Student: The target is the crossover junction endodeoxyribonuclease RuvC: MVILGIDPGTAICGYGLIEVQGNRLSALAYGAVRTPAHTSQASRLQTIFTDLEAIIATYRPTHVAVEELFFNRNVTTALTVGQARGVILLAAARAGLSVHEYKPSQVKQAVVGYGRAEKQQVQQMVRVLLALEEIPKPDDVADALAVAICCAHSLTWGVACR

The starting binder is a nanobody: QGQLVESGGGLVQPGGSLRLSCADAGDTFSINVMAWYRQAPGKERELVARIFINGNPTYADFVKGRFTISRDNAKSTLYLQMNSLKPEDTAMYYCARHPGDISLNIKYYWGQGTRVTVSA

Predicted starting complex, target first:
Amino acid sequence: MVILGIDPGTAICGYGLIEVQGNRLSALAYGAVRTPAHTSQASRLQTIFTDLEAIIATYRPTHVAVEELFFNRNVTTALTVGQARGVILLAAARAGLSVHEYKPSQVKQAVVGYGRAEKQQVQQMVRVLLALEEIPKPDDVADALAVAICCAHSLTWGVACR
Amino acid sequence: QGQLVESGGGLVQPGGSLRLSCADAGDTFSINVMAWYRQAPGKERELVARIFINGNPTYADFVKGRFTISRDNAKSTLYLQMNSLKPEDTAMYYCARHPGDISLNIKYYWGQGTRVTVSA
């Protein structure tokens, strides 16, 4: 079972592919889709879509995992992240993939063991759980792997709580 | 980014074996997906084998169990063991680094290649 985790963004969209074999998790690939600052939002979204279709075609995940969108500060930032997220959902749908959404607290609970963990704690546990030499950079990549781990635990250990 | 240097190509008879090596001079080998591609005269480059960060491989259908890709992260070196070679395997073989960061124009970092000739 291969899970594609995605951390949506327009300048940087983090992605991570993990393989699930019994109780073992390992990374197949990870990185970021980057878009130039001096290009239109439409062009940035096209880049994200095109690169995600290539990632899906290359690594052939069976599941896609993303974090739920929450409005907590800036409406403009939430709208641009929502645009990137819509493109991600479209790419997954065109490939016939199951899309799973998780709250930030669910991701933290699955990775660290409690829902109020700090971001650095999550990122360090991503490294440990995937047996990586270093914490993946940038932060967007580590966050994408975290949501993929959350999805792996939800699919292998039971149904997500309501 | 570091240079990729292939070696181990040569002239071999059908049914013979070769082991290709690719040294990655960069410092990011262990975090990259690595691959071997080949290009026969007048043809496009085609994937031969890919190896993921966790060491799991995938192979093109034409390989049919004859080739084995492996990696040694401590030596930053990629390998291709090629057995039961056929004249159709005659090509330039390229090591490829698949960087995790992707843009509209997906770029693979390529070595200069090593020639494999299987004479009938």

How does it sit?

Tutor: Every structure and outcome here is computed rather than measured. Numbering runs sequentially along each chain, without an antibody scheme.

In the binder's CDR2, Ile53 and Asn54 pair backbones with target strand residues Leu28 and Ala27. Binder Ile31, Val33 and Phe52 cover a patch formed by target Leu28, Ala29, Tyr30 and Tyr59. In CDR3, Asp101 makes a salt bridge with target Arg34, while Ile102 pairs backbones with target Ala32 and Arg34 and leans against a helix.

Student: What happens with serine 30 to glutamine plus isoleucine 31 to phenylalanine, in CDR1?

Tutor: The mutant comes out far behind the start in the prediction. Ser30 has no steady contact, while Ile31 rests on target Tyr30. The mutant has no reliable pose, and neither change can be singled out.

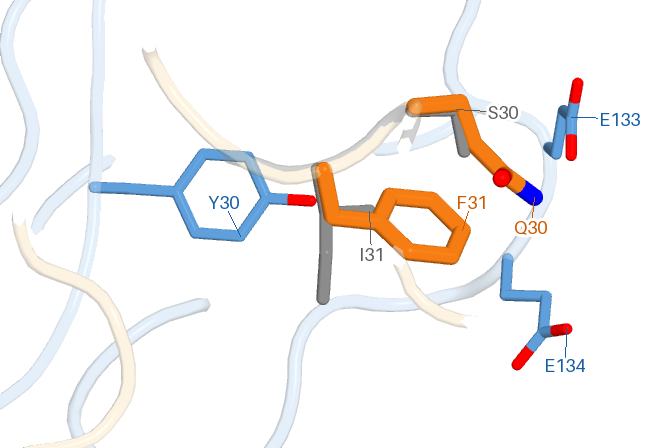
Serine 30 to glutamine and isoleucine 31 to phenylalanine, overlaid on the earlier pose, with old side chains gray, new ones orange, and target Tyr30, Glu133 and Glu134 blue. These views use one predicted model apiece and draw its polar contacts as dashes; the description keeps to bonds found in a majority of the models.

Student: And asparagine 105 to glycine, in CDR3?

Tutor: That comes out far ahead and becomes the running best. Asn105 has no lasting contact, whereas the glycine backbone hydrogen-bonds to target Asp51, and binder Leu104 gains packing against target Pro36. Glycine's flexibility may help the loop settle against the helix.

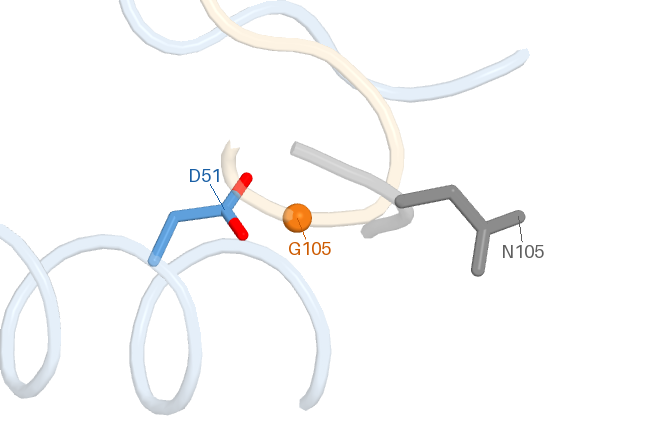
Asparagine 105 to glycine, beside target Asp51.

Student: Keeping Gly105, what about arginine 50 to leucine with aspartate 101 to serine?

Tutor: The prediction puts it far behind. Arg50, in CDR2, only grazes target Thr58, but Asp101 bonds to the target's Ala32 backbone and pairs with its Arg34. Losing that charge pair could matter, though the changes come together and yield no trustworthy pose.

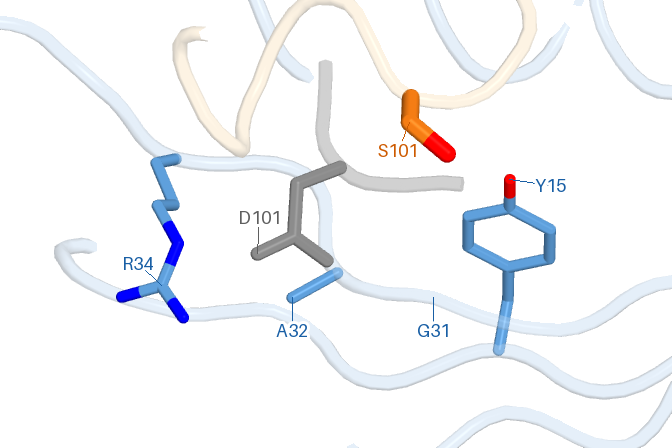
Aspartate 101 to serine, overlaid on the earlier pose near target Ala32 and Arg34.

Student: What about aspartate 101 to leucine alone?

Tutor: It falls far behind, with no dependable placement. Leucine's side chain can form neither the hydrogen bond nor the salt bridge, which suggests this site favors a carboxylate.

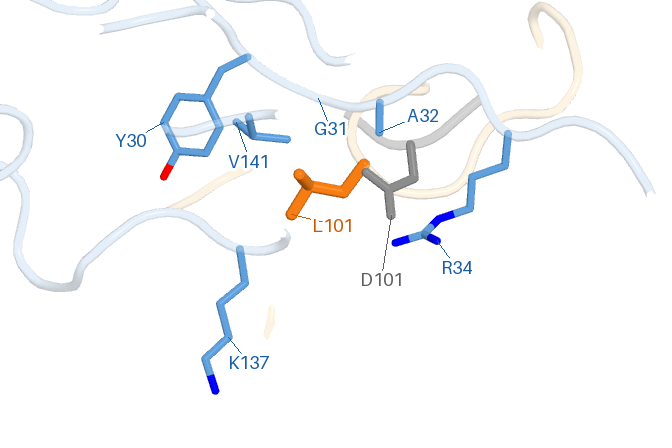
Aspartate 101 to leucine, with target Ala32, Arg34 and Lys137.

Student: And isoleucine 106 to alanine, in CDR3?

Tutor: This comes out behind. Ile106 rests on Ala54 of the target helix, while alanine makes no steady contact, and Gly105 loses its bond to target Asp51. The larger side chain may brace the loop.

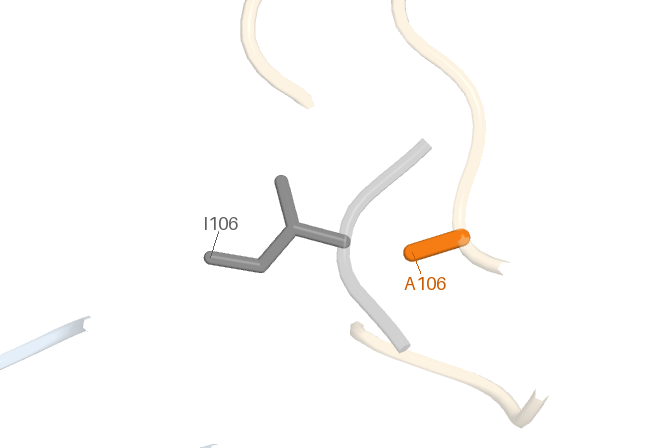
Isoleucine 106 to alanine, with the old binder overlaid on the new pose.

Student: How about valine 33 to arginine with glycine 100 to isoleucine?

Tutor: That pair lands far behind. Binder Val33 nestles against target Ala29 and Tyr59, and the Gly100 backbone bonds to target Tyr15. Either larger replacement might crowd the interface, but there is no reliable pose to confirm it.

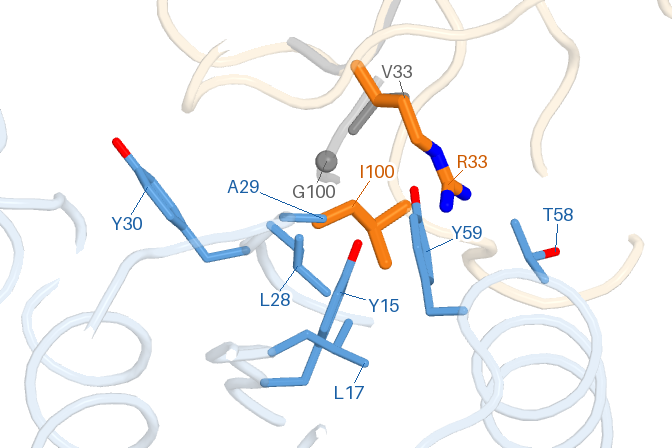
Valine 33 to arginine and glycine 100 to isoleucine, overlaid on the earlier pose near target Tyr15, Ala29 and Tyr59.

Student: And threonine 58 to glutamate in CDR2, with histidine 98 to tyrosine in CDR3?

Tutor: The mutant comes out far ahead in the prediction, so both changes join Gly105 in the running best. Neither old residue has a steady contact. Now Glu58 forms a salt bridge with target Arg60, and Tyr98 lies against target Thr58. Binder Arg50 also bonds to that threonine's backbone, though it sits near the like-charged target Arg60. The gain belongs to the pair.

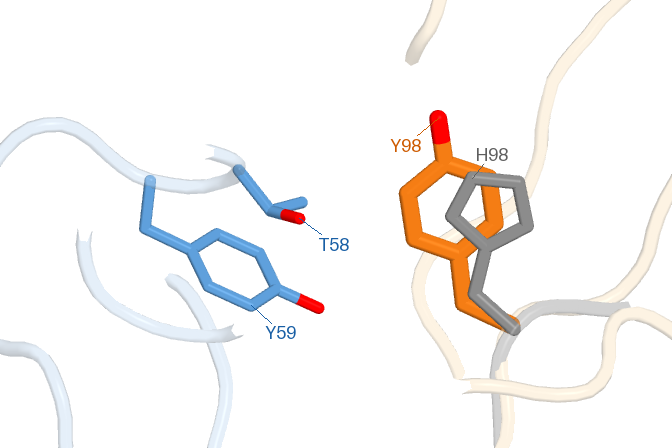
Histidine 98 to tyrosine, with target Thr58 and Tyr59.

Student: From there, what about isoleucine 102 to leucine with leucine 104 to isoleucine?

Tutor: It comes out behind. Leu102 keeps the backbone pairing but loses contact with target Val33. Leu104 packs against target Pro36 and Thr47 and bonds through its backbone to target Asp51, whereas Ile104 only brushes them. Branching seems to matter at one or both positions.

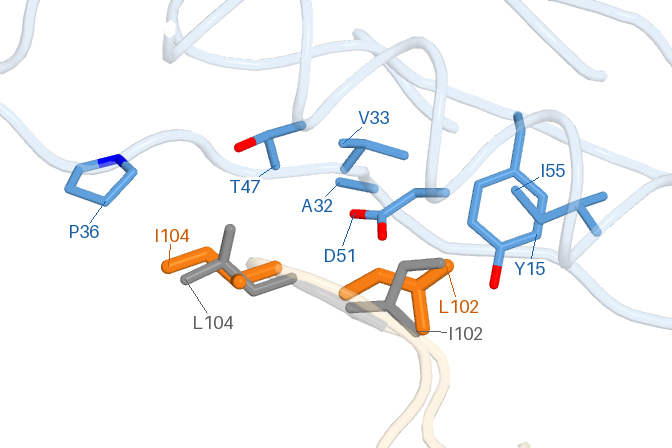
Isoleucine 102 to leucine and leucine 104 to isoleucine, with target Val33, Pro36, Thr47 and Asp51.

Student: What does arginine 50 to threonine do?

Tutor: It drops the design far behind. The like-charge encounter with target Arg60 goes, but so does the bond to the target's Thr58 backbone, and binder Asn54, Asp101 and Leu104 lose contacts too. Arginine's reach apparently outweighs any repulsion.

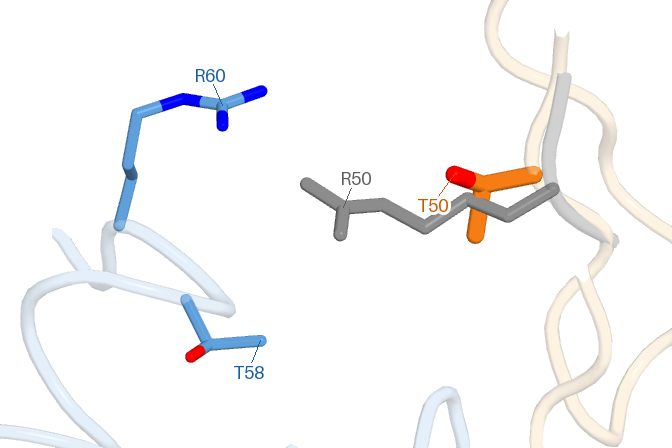
Arginine 50 to threonine, with target Thr58 and Arg60.

Student: And isoleucine 102 to phenylalanine?

Tutor: The prediction places it behind. Phenylalanine keeps the backbone pairing and the packing against target Val33, Asp51 and Ile55, and even adds target Tyr15. The contacts don't explain this result.

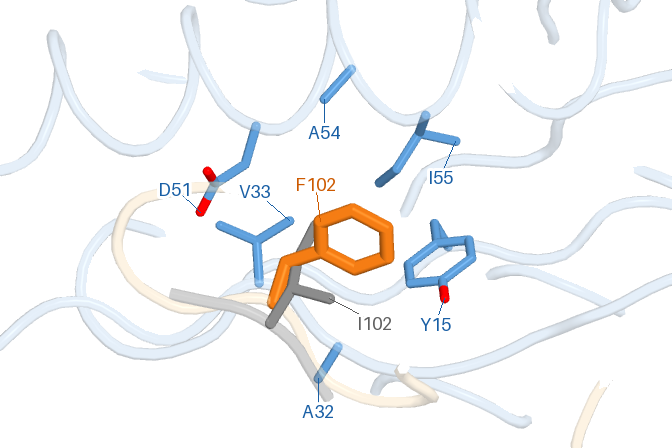
Isoleucine 102 to phenylalanine, with target Tyr15, Val33, Asp51 and Ile55.

Student: How about glycine 100 to tyrosine with glycine 105 to asparagine?

Tutor: Together they come out far behind. Tyr100 trades the bond to target Tyr15 for contacts including target Tyr30, Ala32 and Val141, while binder Glu58 loses its salt bridge and Asp101 its bond to target Ala32. Asn105 keeps the backbone bond to target Asp51, so that bond doesn't require glycine. Since this change undoes an earlier gain, tyrosine cannot take all the blame.

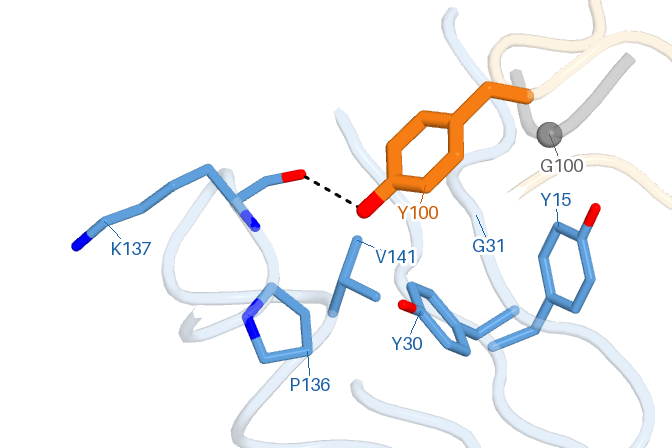
Glycine 100 to tyrosine, with target Tyr15, Tyr30, Lys137 and Val141.

Student: And asparagine 54 to lysine?

Tutor: That ends up far behind, without a credible pose. Asn54 fits against the target strand and hydrogen-bonds to target Glu19 and Ser26. Lysine could complement the glutamate's charge, but probably cannot reproduce that compact arrangement.

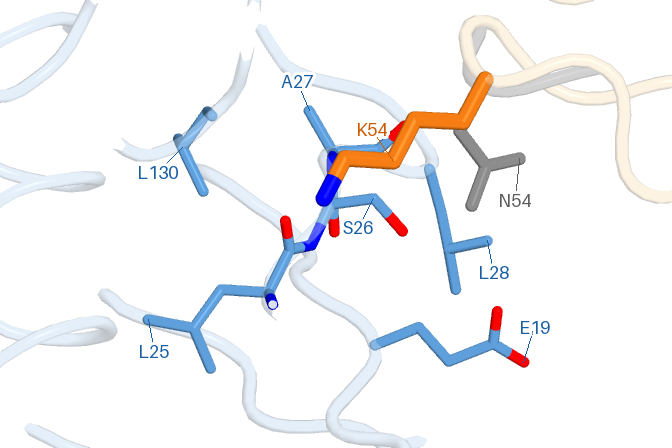
Asparagine 54 to lysine, overlaid on the earlier pose near target Glu19, Ser26 and Ala27.

Student: What about asparagine 54 to threonine?

Tutor: It too comes out far behind and cannot be placed reliably. Being small and polar seems insufficient, so the bonds to target Glu19 and Ser26 may depend on asparagine's particular geometry.

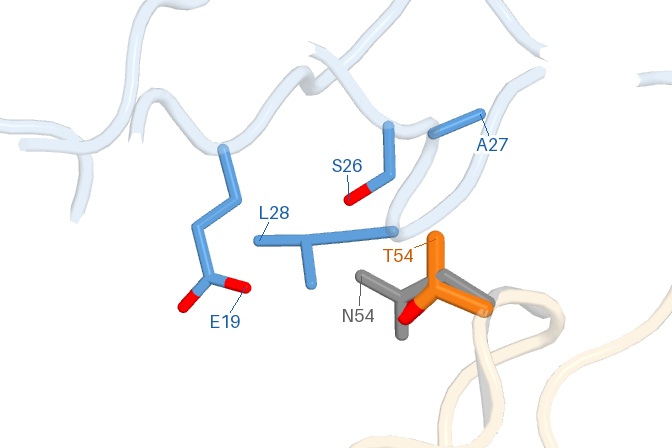
Asparagine 54 to threonine, overlaid on the earlier pose near target Glu19, Ser26 and Ala27.

Student: And isoleucine 31 to methionine with asparagine 56 to histidine?

Tutor: The mutant is about level with the running best. Position 31 moves its packing from target Tyr30 to target Glu134, and His56, in CDR2, preserves asparagine's hydrogen bond to target Glu19. The pair appears tolerated but isn't carried forward.

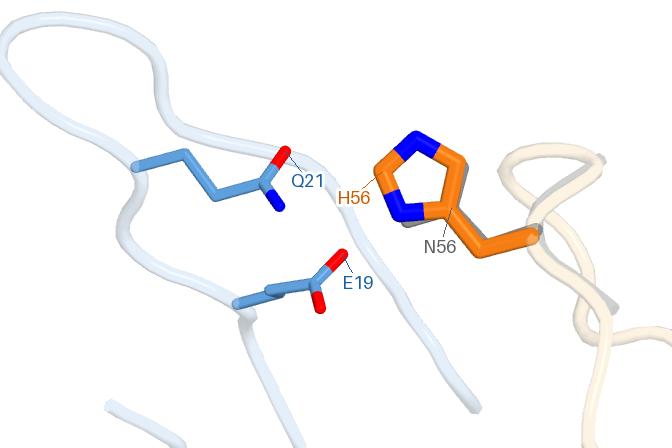
Asparagine 56 to histidine, with target Glu19 and Gln21.

Student: How does tyrosine 98 to valine fare?

Tutor: About even, so Tyr98 stays. Valine gives up the packing against target Thr58 and only skims target Tyr59, which suggests the ring's contact is dispensable.

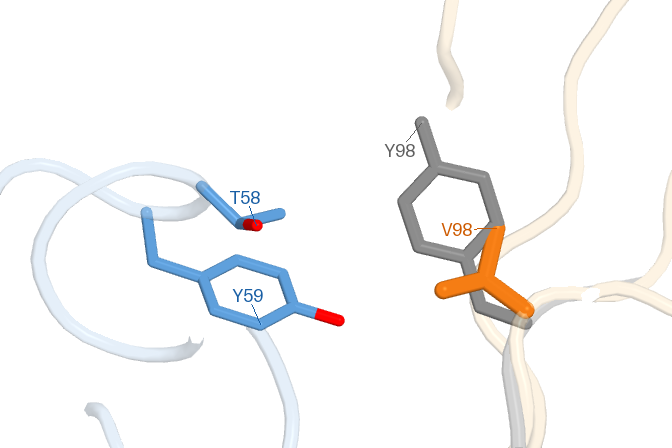
Tyrosine 98 to valine, with target Thr58 and Tyr59.

Student: And leucine 104 to alanine?

Tutor: The prediction is essentially unchanged, and Leu104 stays. Alanine loses the packing against target Pro36 and Thr47 but keeps the backbone bond to target Asp51. That bond, which Ile104 lacks, may matter more than side-chain bulk.

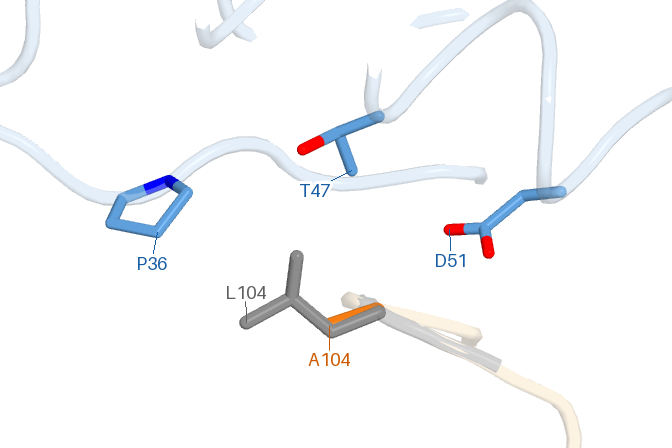
Leucine 104 to alanine, with target Pro36, Thr47 and Asp51.

Student: What about glutamate 58 to tyrosine?

Tutor: It comes out behind. The salt bridge with target Arg60 disappears, and tyrosine finds no steady partner. This supports a role for glutamate's charge in the earlier paired gain.

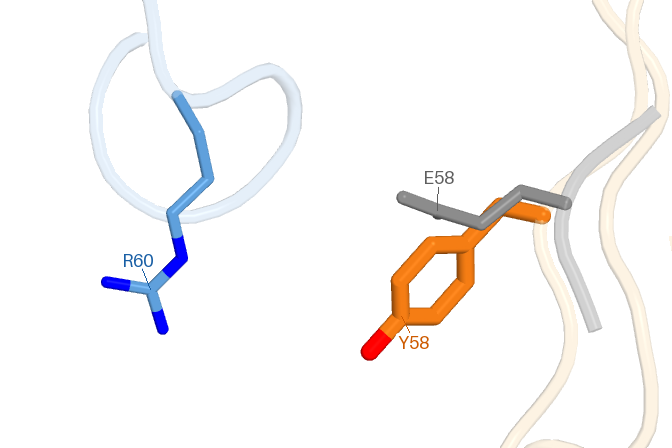
Glutamate 58 to tyrosine, with target Arg60.

Student: Which design is best overall?

Tutor: The one carrying Glu58, Tyr98 and Gly105, which comes out far ahead of the start and has a confidently predicted interface: QGQLVESGGGLVQPGGSLRLSCADAGDTFSINVMAWYRQAPGKERELVARIFINGNPEYADFVKGRFTISRDNAKSTLYLQMNSLKPEDTAMYYCARYPGDISLGIKYYWGQGTRVTVSA

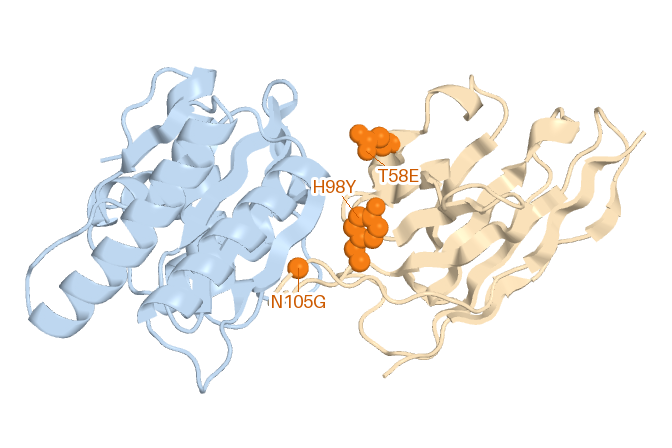
The final complex, with the target pale blue, the binder pale orange, and side chains that differ from the start as orange spheres.

Student: So what does this target want from a binder?

Tutor: The predictions favor backbone pairing with the target's strands through binder Ile53, Asn54 and Ile102, with hydrophobic cover from binder Val33 and Phe52. They favor asparagine at 54, acidic residues at 101 and 58 facing target Arg34 and Arg60, and arginine at 50 to reach the target backbone. Along the target helix, they prefer isoleucine at binder positions 102 and 106 and glycine at 105. Binder positions 98 and 104 tolerate smaller side chains.

They argue against replacing Asn54, shortening Arg50 or Ile106, or removing either salt bridge. Bulk at binder positions 33 and 100 also looks risky, although that evidence comes only from paired changes.